Student: The target is a flavin reductase family protein: MTLAAQPALKSVASSDFKQAMRYLAGAVTIVTTGSGAERRGLTATAVCSLSADPPRVIACINRNGTTYEMISKSRKLGINILSAGHQSLAMRFAGMKDIGDVDRFDEGRWRTLTTGAPILDDALTAFDCTLNVAIDVGSHAIIVAEIVDIKNNSGGEPLLYMESAFKTIAPAEIRAAAAAMR

The starting binder is a nanobody: DVQLVESGGGLVQPGGSLRLSCAASGRTFSDHSMGWFRQAPGKEREFVVAITWDGNTNDAVSLEGRFTISRDNAKNTVYLQINSLRPEDTAVYYCASYPELDLWLSYDEPIKLYWGQGTLVTVSS

Predicted starting complex, target first:
Amino acid sequence: MTLAAQPALKSVASSDFKQAMRYLAGAVTIVTTGSGAERRGLTATAVCSLSADPPRVIACINRNGTTYEMISKSRKLGINILSAGHQSLAMRFAGMKDIGDVDRFDEGRWRTLTTGAPILDDALTAFDCTLNVAIDVGSHAIIVAEIVDIKNNSGGEPLLYMESAFKTIAPAEIRAAAAAMR
Amino acid sequence: DVQLVESGGGLVQPGGSLRLSCAASGRTFSDHSMGWFRQAPGKEREFVVAITWDGNTNDAVSLEGRFTISRDNAKNTVYLQINSLRPEDTAVYYCASYPELDLWLSYDEPIKLYWGQGTLVTVSS
Repeated sequence: MTLAAQPALKSVASSDFKQAMRYLAGAVTIVTTGSGAERRGLTATAVCSLSADPPRVIACINRNGTTYEMISKSRKLGINILSAGHQSLAMRFAGMKDIGDVDRFDEGRWRTLTTGAPILDDALTAFDCTLNVAIDVGSHAIIVAEIVDIKNNSGGEPLLYMESAFKTIAPAEIRAAAAAMR
Repeated sequence: DVQLVESGGGLVQPGGSLRLSCAASGRTFSDHSMGWFRQAPGKEREFVVAITWDGNTNDAVSLEGRFTISRDNAKNTVYLQINSLRPEDTAVYYCASYPELDLWLSYDEPIKLYWGQGTLVTVSS
């Protein structure tokens, strides 16, 4: 007779996880790396602060893509915080464009700061970073990035993502005017 | 495979309105957004508006609310209402179906979009 083992707690189903994650509102970023023809980047919301001293942020990046490989190789990255006007660019770096000879970096104005990582010139803010450590955890890595330069472009609204849709923050007077026009 | 058929395009005067339809048939996905893109002559195809399977809308910020999407799940059809038409709205309008984006999972491979054949909207006096 085989005794049943006491089961460890089971994780939720992946589909239940994905449904729940739709409600975690996130600031939309583009994580960039590499140089010249080897530039890579992807749209992500899995970015958060780690510490101020030293100045560090975390990004969770899928290990099965070319952006992760280039972060590991070049040991530098840009974290570009998007404004509401960057919705098209966010969609491009999320894989929404046609395949072929189109370069993701053909849209947007890209420059460099200190590390040589691509920095979006008109991002709401952008962090130019060196890779401190990458911690491989299954399908993803936790990227600890140390900020060595910053480009700010104050005055814009952030681009947000929630419920599988891009969102913006509307000023209260615009919201009130829209409601009154109904 | 999903098949998308647009209809409702035509010639309209500036200030007019049109309603486009996109009927989906074949294999459909409950985790897809459906929406509209447009392509003016000589320009890249651009996003207009989309709606999730549960009715949440995703508007192109640059188009400032002149484009309204709705969904009739019983008919597997999405509609695009275009109001206050301007000459710059002249384009081929494409219906699309695509997986809802999981931006929290950060992956850089292309996603597969399913496209209709397009319907022409011409705005001229």

Tutor: All structures and binding changes here are computed predictions, not laboratory measurements.

Student: Numbering each chain sequentially, what does the binder candidate p.Asp102Gln/p.Ser106Gly do?

Tutor: It gives a predicted gain and becomes the working design. Gln102 packs against target Lys18, where aspartate formed a salt bridge. Gly106 gives up serine's contacts with target Cys60 and Ile61 but keeps the backbone hydrogen bond to Asn62. These contacts don't readily explain the gain.

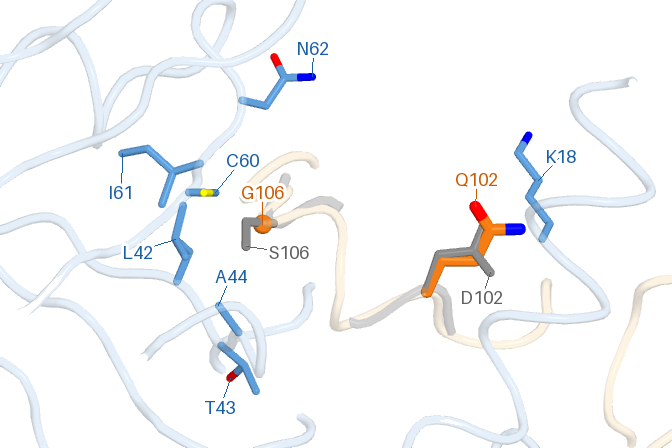
Replacements p.Asp102Gln/p.Ser106Gly, with old side chains gray, new ones orange, and target residues, including Lys18 and Asn62, blue. Each close-up shows one of several predicted models, with close polar atoms joined by dashes; the discussion ignores those that don't recur across predictions.

Student: What about p.Gln102His/p.Leu105Val?

Tutor: Predicted affinity is lower, so neither is kept. His102 still rests against target Lys18, and Val105 retains the backbone bond to target His140. Binder Asp108, however, loses hydrogen bonds to target Thr67 and Arg104, suggesting that the binder's CDR3 loop shifts.

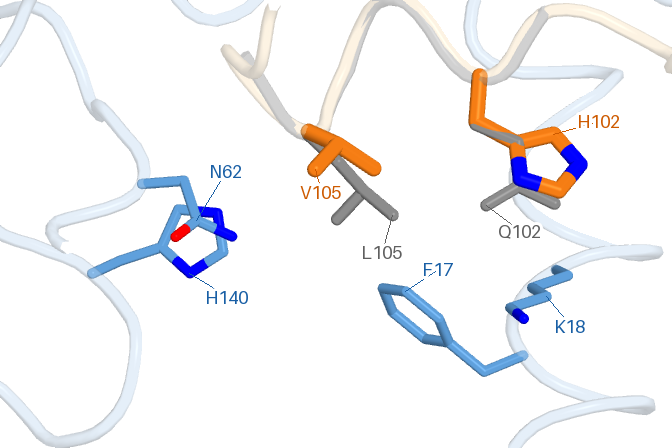
Replacements p.Gln102His/p.Leu105Val near target Lys18 and His140.

Student: And p.Gln102Ile/p.Leu103Phe?

Tutor: That is expected to hurt and is set aside. Ile102 preserves the contact with target Lys18. Phe103 keeps leucine's target partners, Thr43, Thr45, Tyr161 and Phe166, and adds Ala44 and Ala94. But binder Leu101 leaves target Phe166, perhaps crowded by the ring.

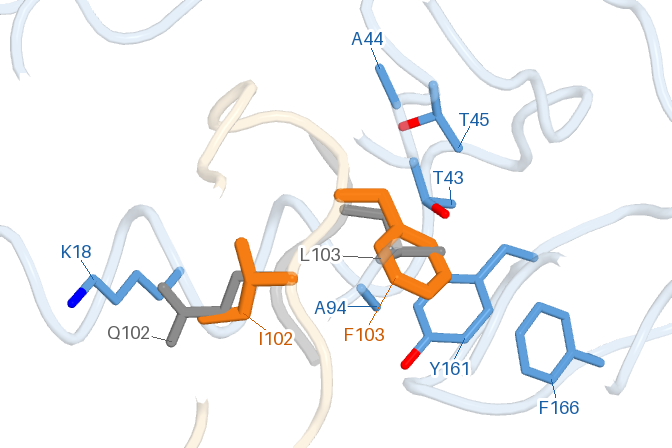
Replacements p.Gln102Ile/p.Leu103Phe with target Lys18, Thr45 and Phe166.

Student: How does p.Trp104Leu/p.Gly106Tyr fare?

Tutor: It brings a large predicted loss. Trp104 lies against Phe17, Lys18 and Met21 on a target helix; of those, leucine reaches only Met21. Tyr106 merely grazes target Asn62, and backbone bonds to target Thr45, Asn62 and His140 disappear. Bulk at 106 may unseat the loop, though either replacement could contribute.

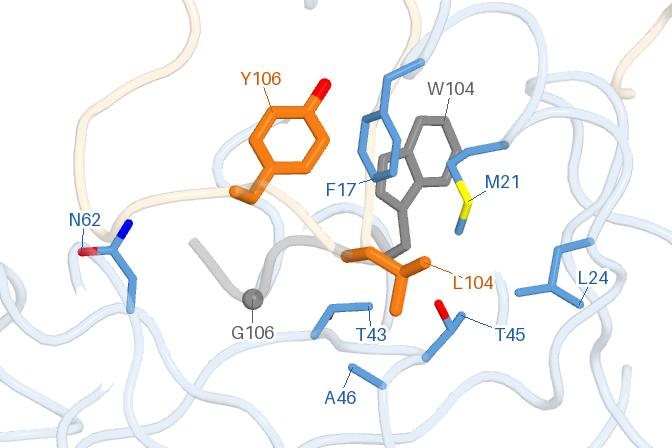
Replacements p.Trp104Leu/p.Gly106Tyr with target Phe17, Met21 and Asn62.

Student: What happens with p.Thr52His/p.Asp108Leu?

Tutor: Predicted affinity is much lower. In CDR2, His52 touches target Ser164 as threonine did. Leu108 still meets target Leu42 but cannot reproduce aspartate's side-chain hydrogen bonds to Thr66 and Thr67. Leaving those polar groups unpartnered is the likelier cost.

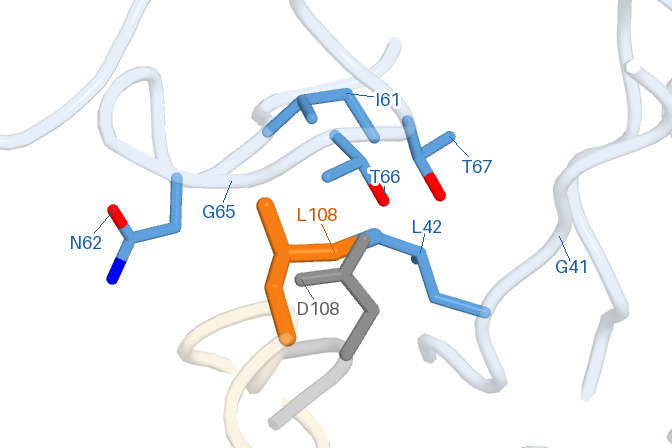
Replacement p.Asp108Leu beside target Leu42, Thr66 and Thr67.

Student: And p.Glu100Met/p.Leu103Pro?

Tutor: This is a predicted loss. Uncharged Met100 forfeits glutamate's salt bridge to target Arg22 and hydrogen bond to Ser164. Pro103 keeps a backbone bond to target Thr45 but no longer reaches Phe166. Either change might be responsible.

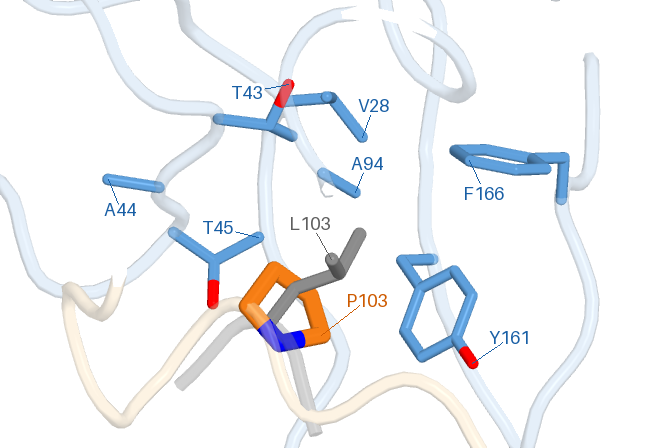
Replacement p.Leu103Pro among target Thr45, Tyr161 and Phe166.

Student: What does p.Thr52Ser/p.Leu113Gln do?

Tutor: It is expected to hurt. Lacking threonine's methyl group, Ser52 only brushes target Ser164. Gln113 stays against target Met96 and adds a hydrogen bond to the Lys97 backbone, which apparently cannot offset looser packing at 52 or a more polar neighbor for the methionine.

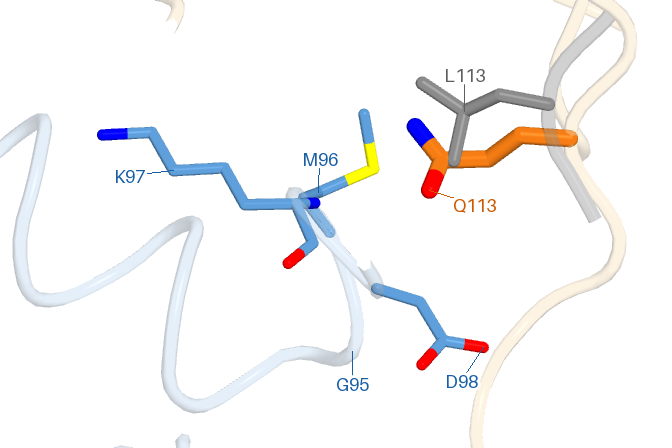
Replacement p.Leu113Gln near target Met96 and Lys97.

Student: How about p.Asn56Gly/p.Tyr98Arg?

Tutor: The predicted loss is large. Binder Asn56 normally touches target Glu163, and binder Tyr98 touches target Met96. This candidate cannot be placed reliably, so its contacts are unknown. A charge may suit that methionine poorly compared with a ring, but that is conjecture.

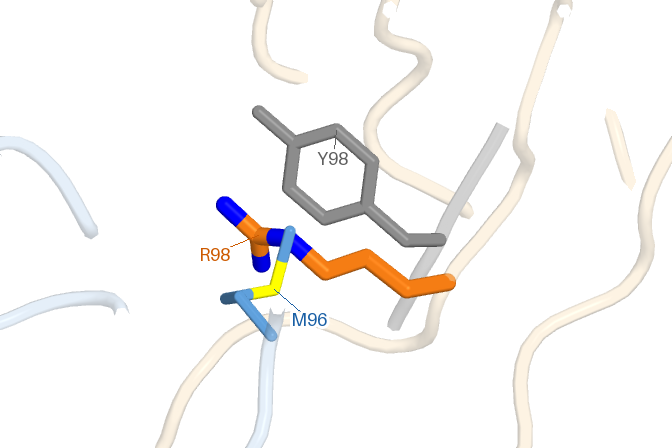
Replacement p.Tyr98Arg with target Met96.

Student: And p.Leu101Asn/p.Asp108Arg?

Tutor: That is expected to hurt greatly. Arg108 loses the bonds to target Thr66 and Thr67 and brings positive charge near target Arg104, probably causing repulsion. Asn101 trades packing against target Phe166 for a hydrogen bond to the Ala94 backbone.

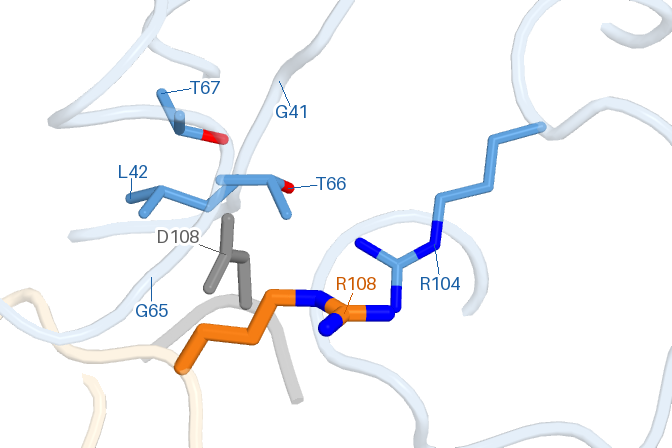
Replacement p.Asp108Arg near target Thr66, Thr67 and Arg104.

Student: What about p.Asn56Gly/p.Gly106Ala?

Tutor: Predicted affinity is about the same, so the working design stays. Gly56 lets go of target Glu163, while Ala106 keeps the bond to target Asn62 and adds contact with Ile61. A methyl group seems to fit there. Tolerance of Gly56 here also points to Arg98 as the earlier problem.

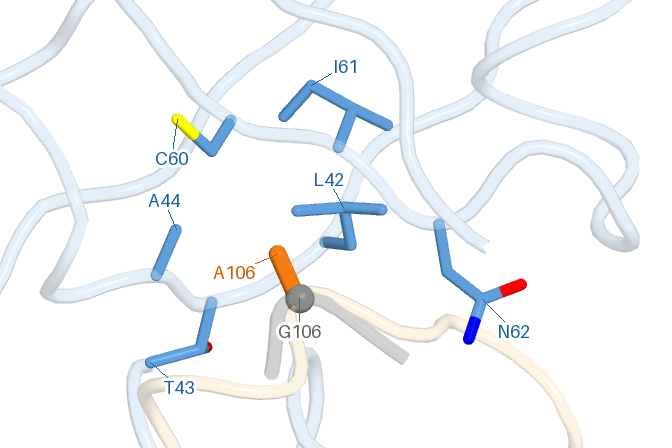
Replacement p.Gly106Ala beside target Ile61 and Asn62.

Student: How does p.Asp54Trp/p.Leu103Arg compare?

Tutor: Its predicted affinity is far lower. Trp54 leans on target Gln19 and Arg22 but loses aspartate's salt bridge to the latter. Arg103 leaves target Thr43, Tyr161 and Phe166 for Met21 and Leu24. Both a charge pair and hydrophobic packing are disrupted, and both may matter.

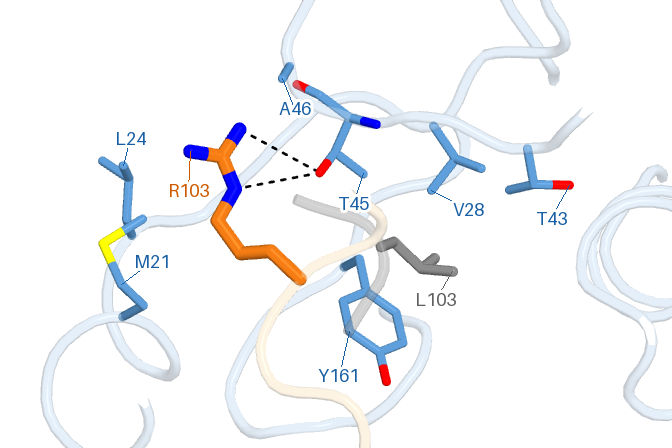
Replacement p.Leu103Arg with target Met21, Leu24 and Thr45.

Student: And p.Asn56His/p.Thr57Met?

Tutor: Essentially no change is predicted, and neither is kept. His56 adds a hydrogen bond to the existing contact with target Glu163, while Met57, like threonine, only skims target Ala165. These CDR2 side chains seem peripheral.

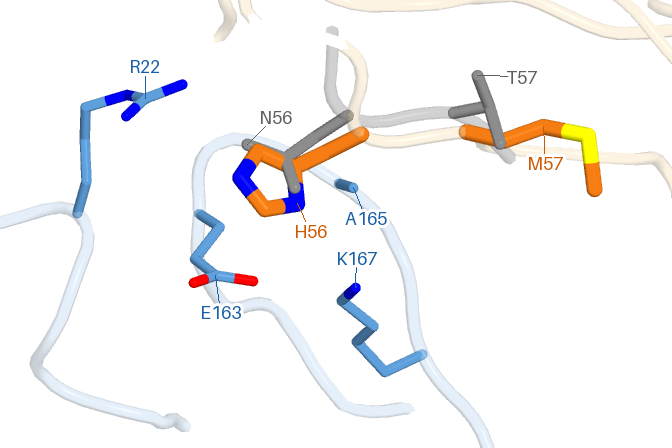
Replacements p.Asn56His/p.Thr57Met near target Glu163 and Ala165.

Student: What happens with p.Asn58Ser/p.Tyr98Trp?

Tutor: It is expected to help and becomes the working design. Ser58 loses asparagine's contact with target Ala165 but hydrogen-bonds to the Phe166 backbone. Trp98 spans target Met91 and Met96, where tyrosine reached only Met96. A broader ring plausibly suits these flexible, nonpolar side chains, but binder framework contacts shift too, and neither replacement is tested alone.

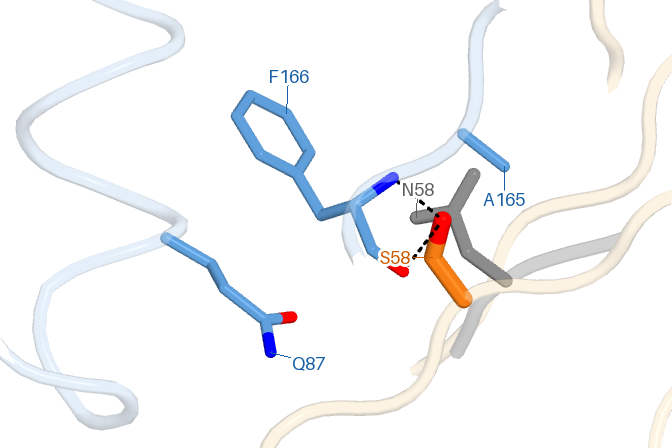
Replacement p.Asn58Ser beside target Ala165 and Phe166.

Student: What about p.Glu109Asp/p.Ile111Tyr?

Tutor: A large predicted loss follows. Binder position 109 hardly meets the target with either acid. Tyr111 touches target Met96 but abandons isoleucine's packing and backbone bond with target Gly95, suggesting that the ring prevents the backbones from approaching closely.

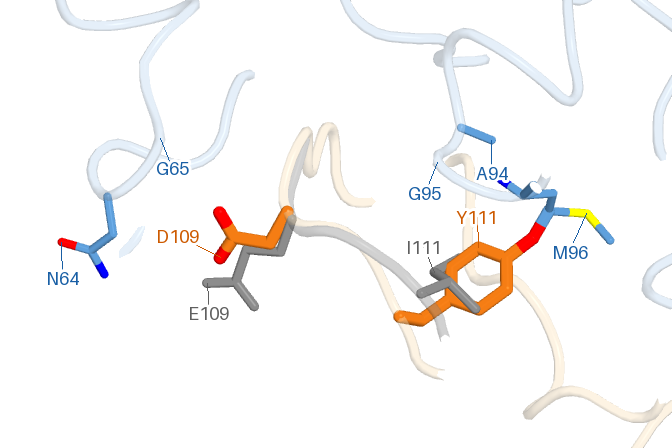
Replacements p.Glu109Asp/p.Ile111Tyr with target Gly65, Gly95 and Met96.

Student: And p.Ile111Leu/p.Leu113Ile?

Tutor: Predicted affinity holds roughly steady, leaving the working design unchanged. Leu111 preserves the packing and backbone bond with target Gly95, and Ile113 still meets target Met96 and Asp98. Similar aliphatic side chains appear interchangeable here.

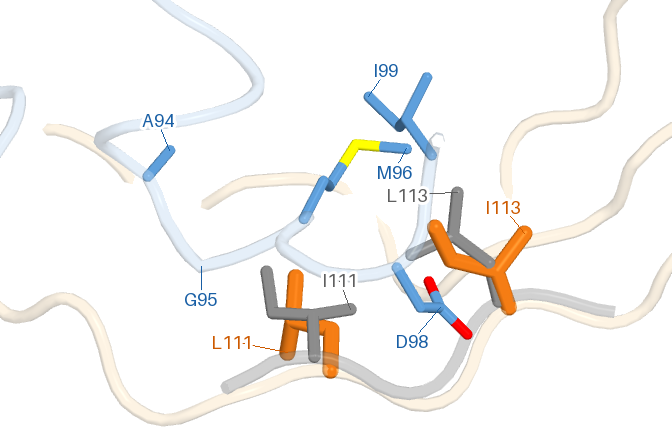
Replacements p.Ile111Leu/p.Leu113Ile near target Gly95, Met96 and Asp98.

Student: How does p.Trp104Phe/p.Leu113Val fare?

Tutor: Predicted affinity is higher, making this the working design. Phe104 gives up target Arg22, keeps Phe17, Lys18 and Met21, and regains a backbone bond to Thr45 that the previous working design lacked. Val113 retains target Met96, while binder Trp115 takes over the contact with target Asp98. The smaller side chains may seat the loop better, though their effects cannot be separated.

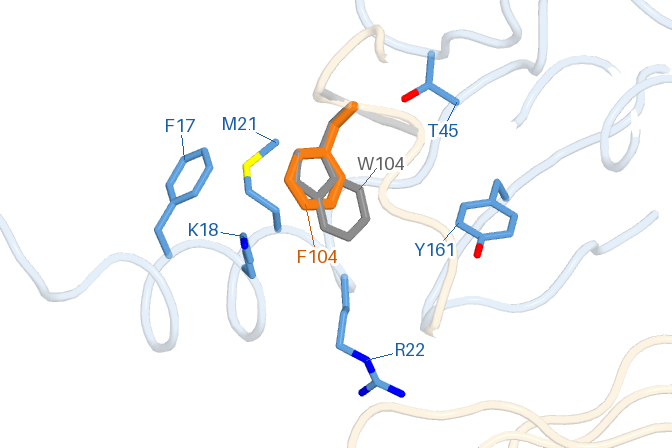
Replacement p.Trp104Phe with target Phe17, Lys18, Met21 and Thr45.

Student: Which design is best overall?

Tutor: The one carrying p.Asn58Ser/p.Tyr98Trp/p.Asp102Gln/p.Trp104Phe/p.Ser106Gly/p.Leu113Val, with a large predicted gain over the start and a confidently modelled interface. Its sequence is: DVQLVESGGGLVQPGGSLRLSCAASGRTFSDHSMGWFRQAPGKEREFVVAITWDGNTSDAVSLEGRFTISRDNAKNTVYLQINSLRPEDTAVYYCASWPELQLFLGYDEPIKVYWGQGTLVTVSS

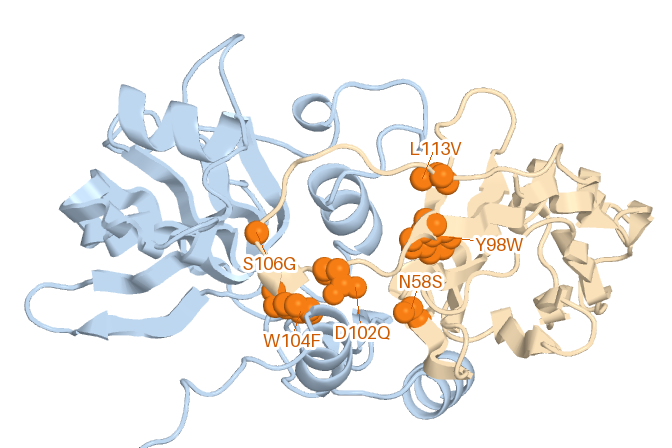
The whole final complex, with the target pale blue, the binder pale orange, and side chains differing from the start as orange spheres.

Student: So what does this target want from a binder?

Tutor: The predictions favor a CDR3 that combines fitted hydrophobic packing with backbone hydrogen bonds to target Thr45, Asn62, Gly95 and His140. That means leucine at binder 103 against target Tyr161 and Phe166, an aromatic ring at 104 against target Phe17 and Met21, and a broad ring at 98 across target Met91 and Met96. Binder 106 does best small, and 111 and 113 aliphatic.

They also favor keeping the binder's acids: Asp54 and Glu100 facing target Arg22, and Asp108 bonded to target Thr66 and Thr67. Because replacements come in pairs, these preferences are inferences. With that caution, the predictions argue against arginine at binder 98, 103 or 108, bulky rings at 106 or 111, and new contacts that cost the loop its backbone bonds.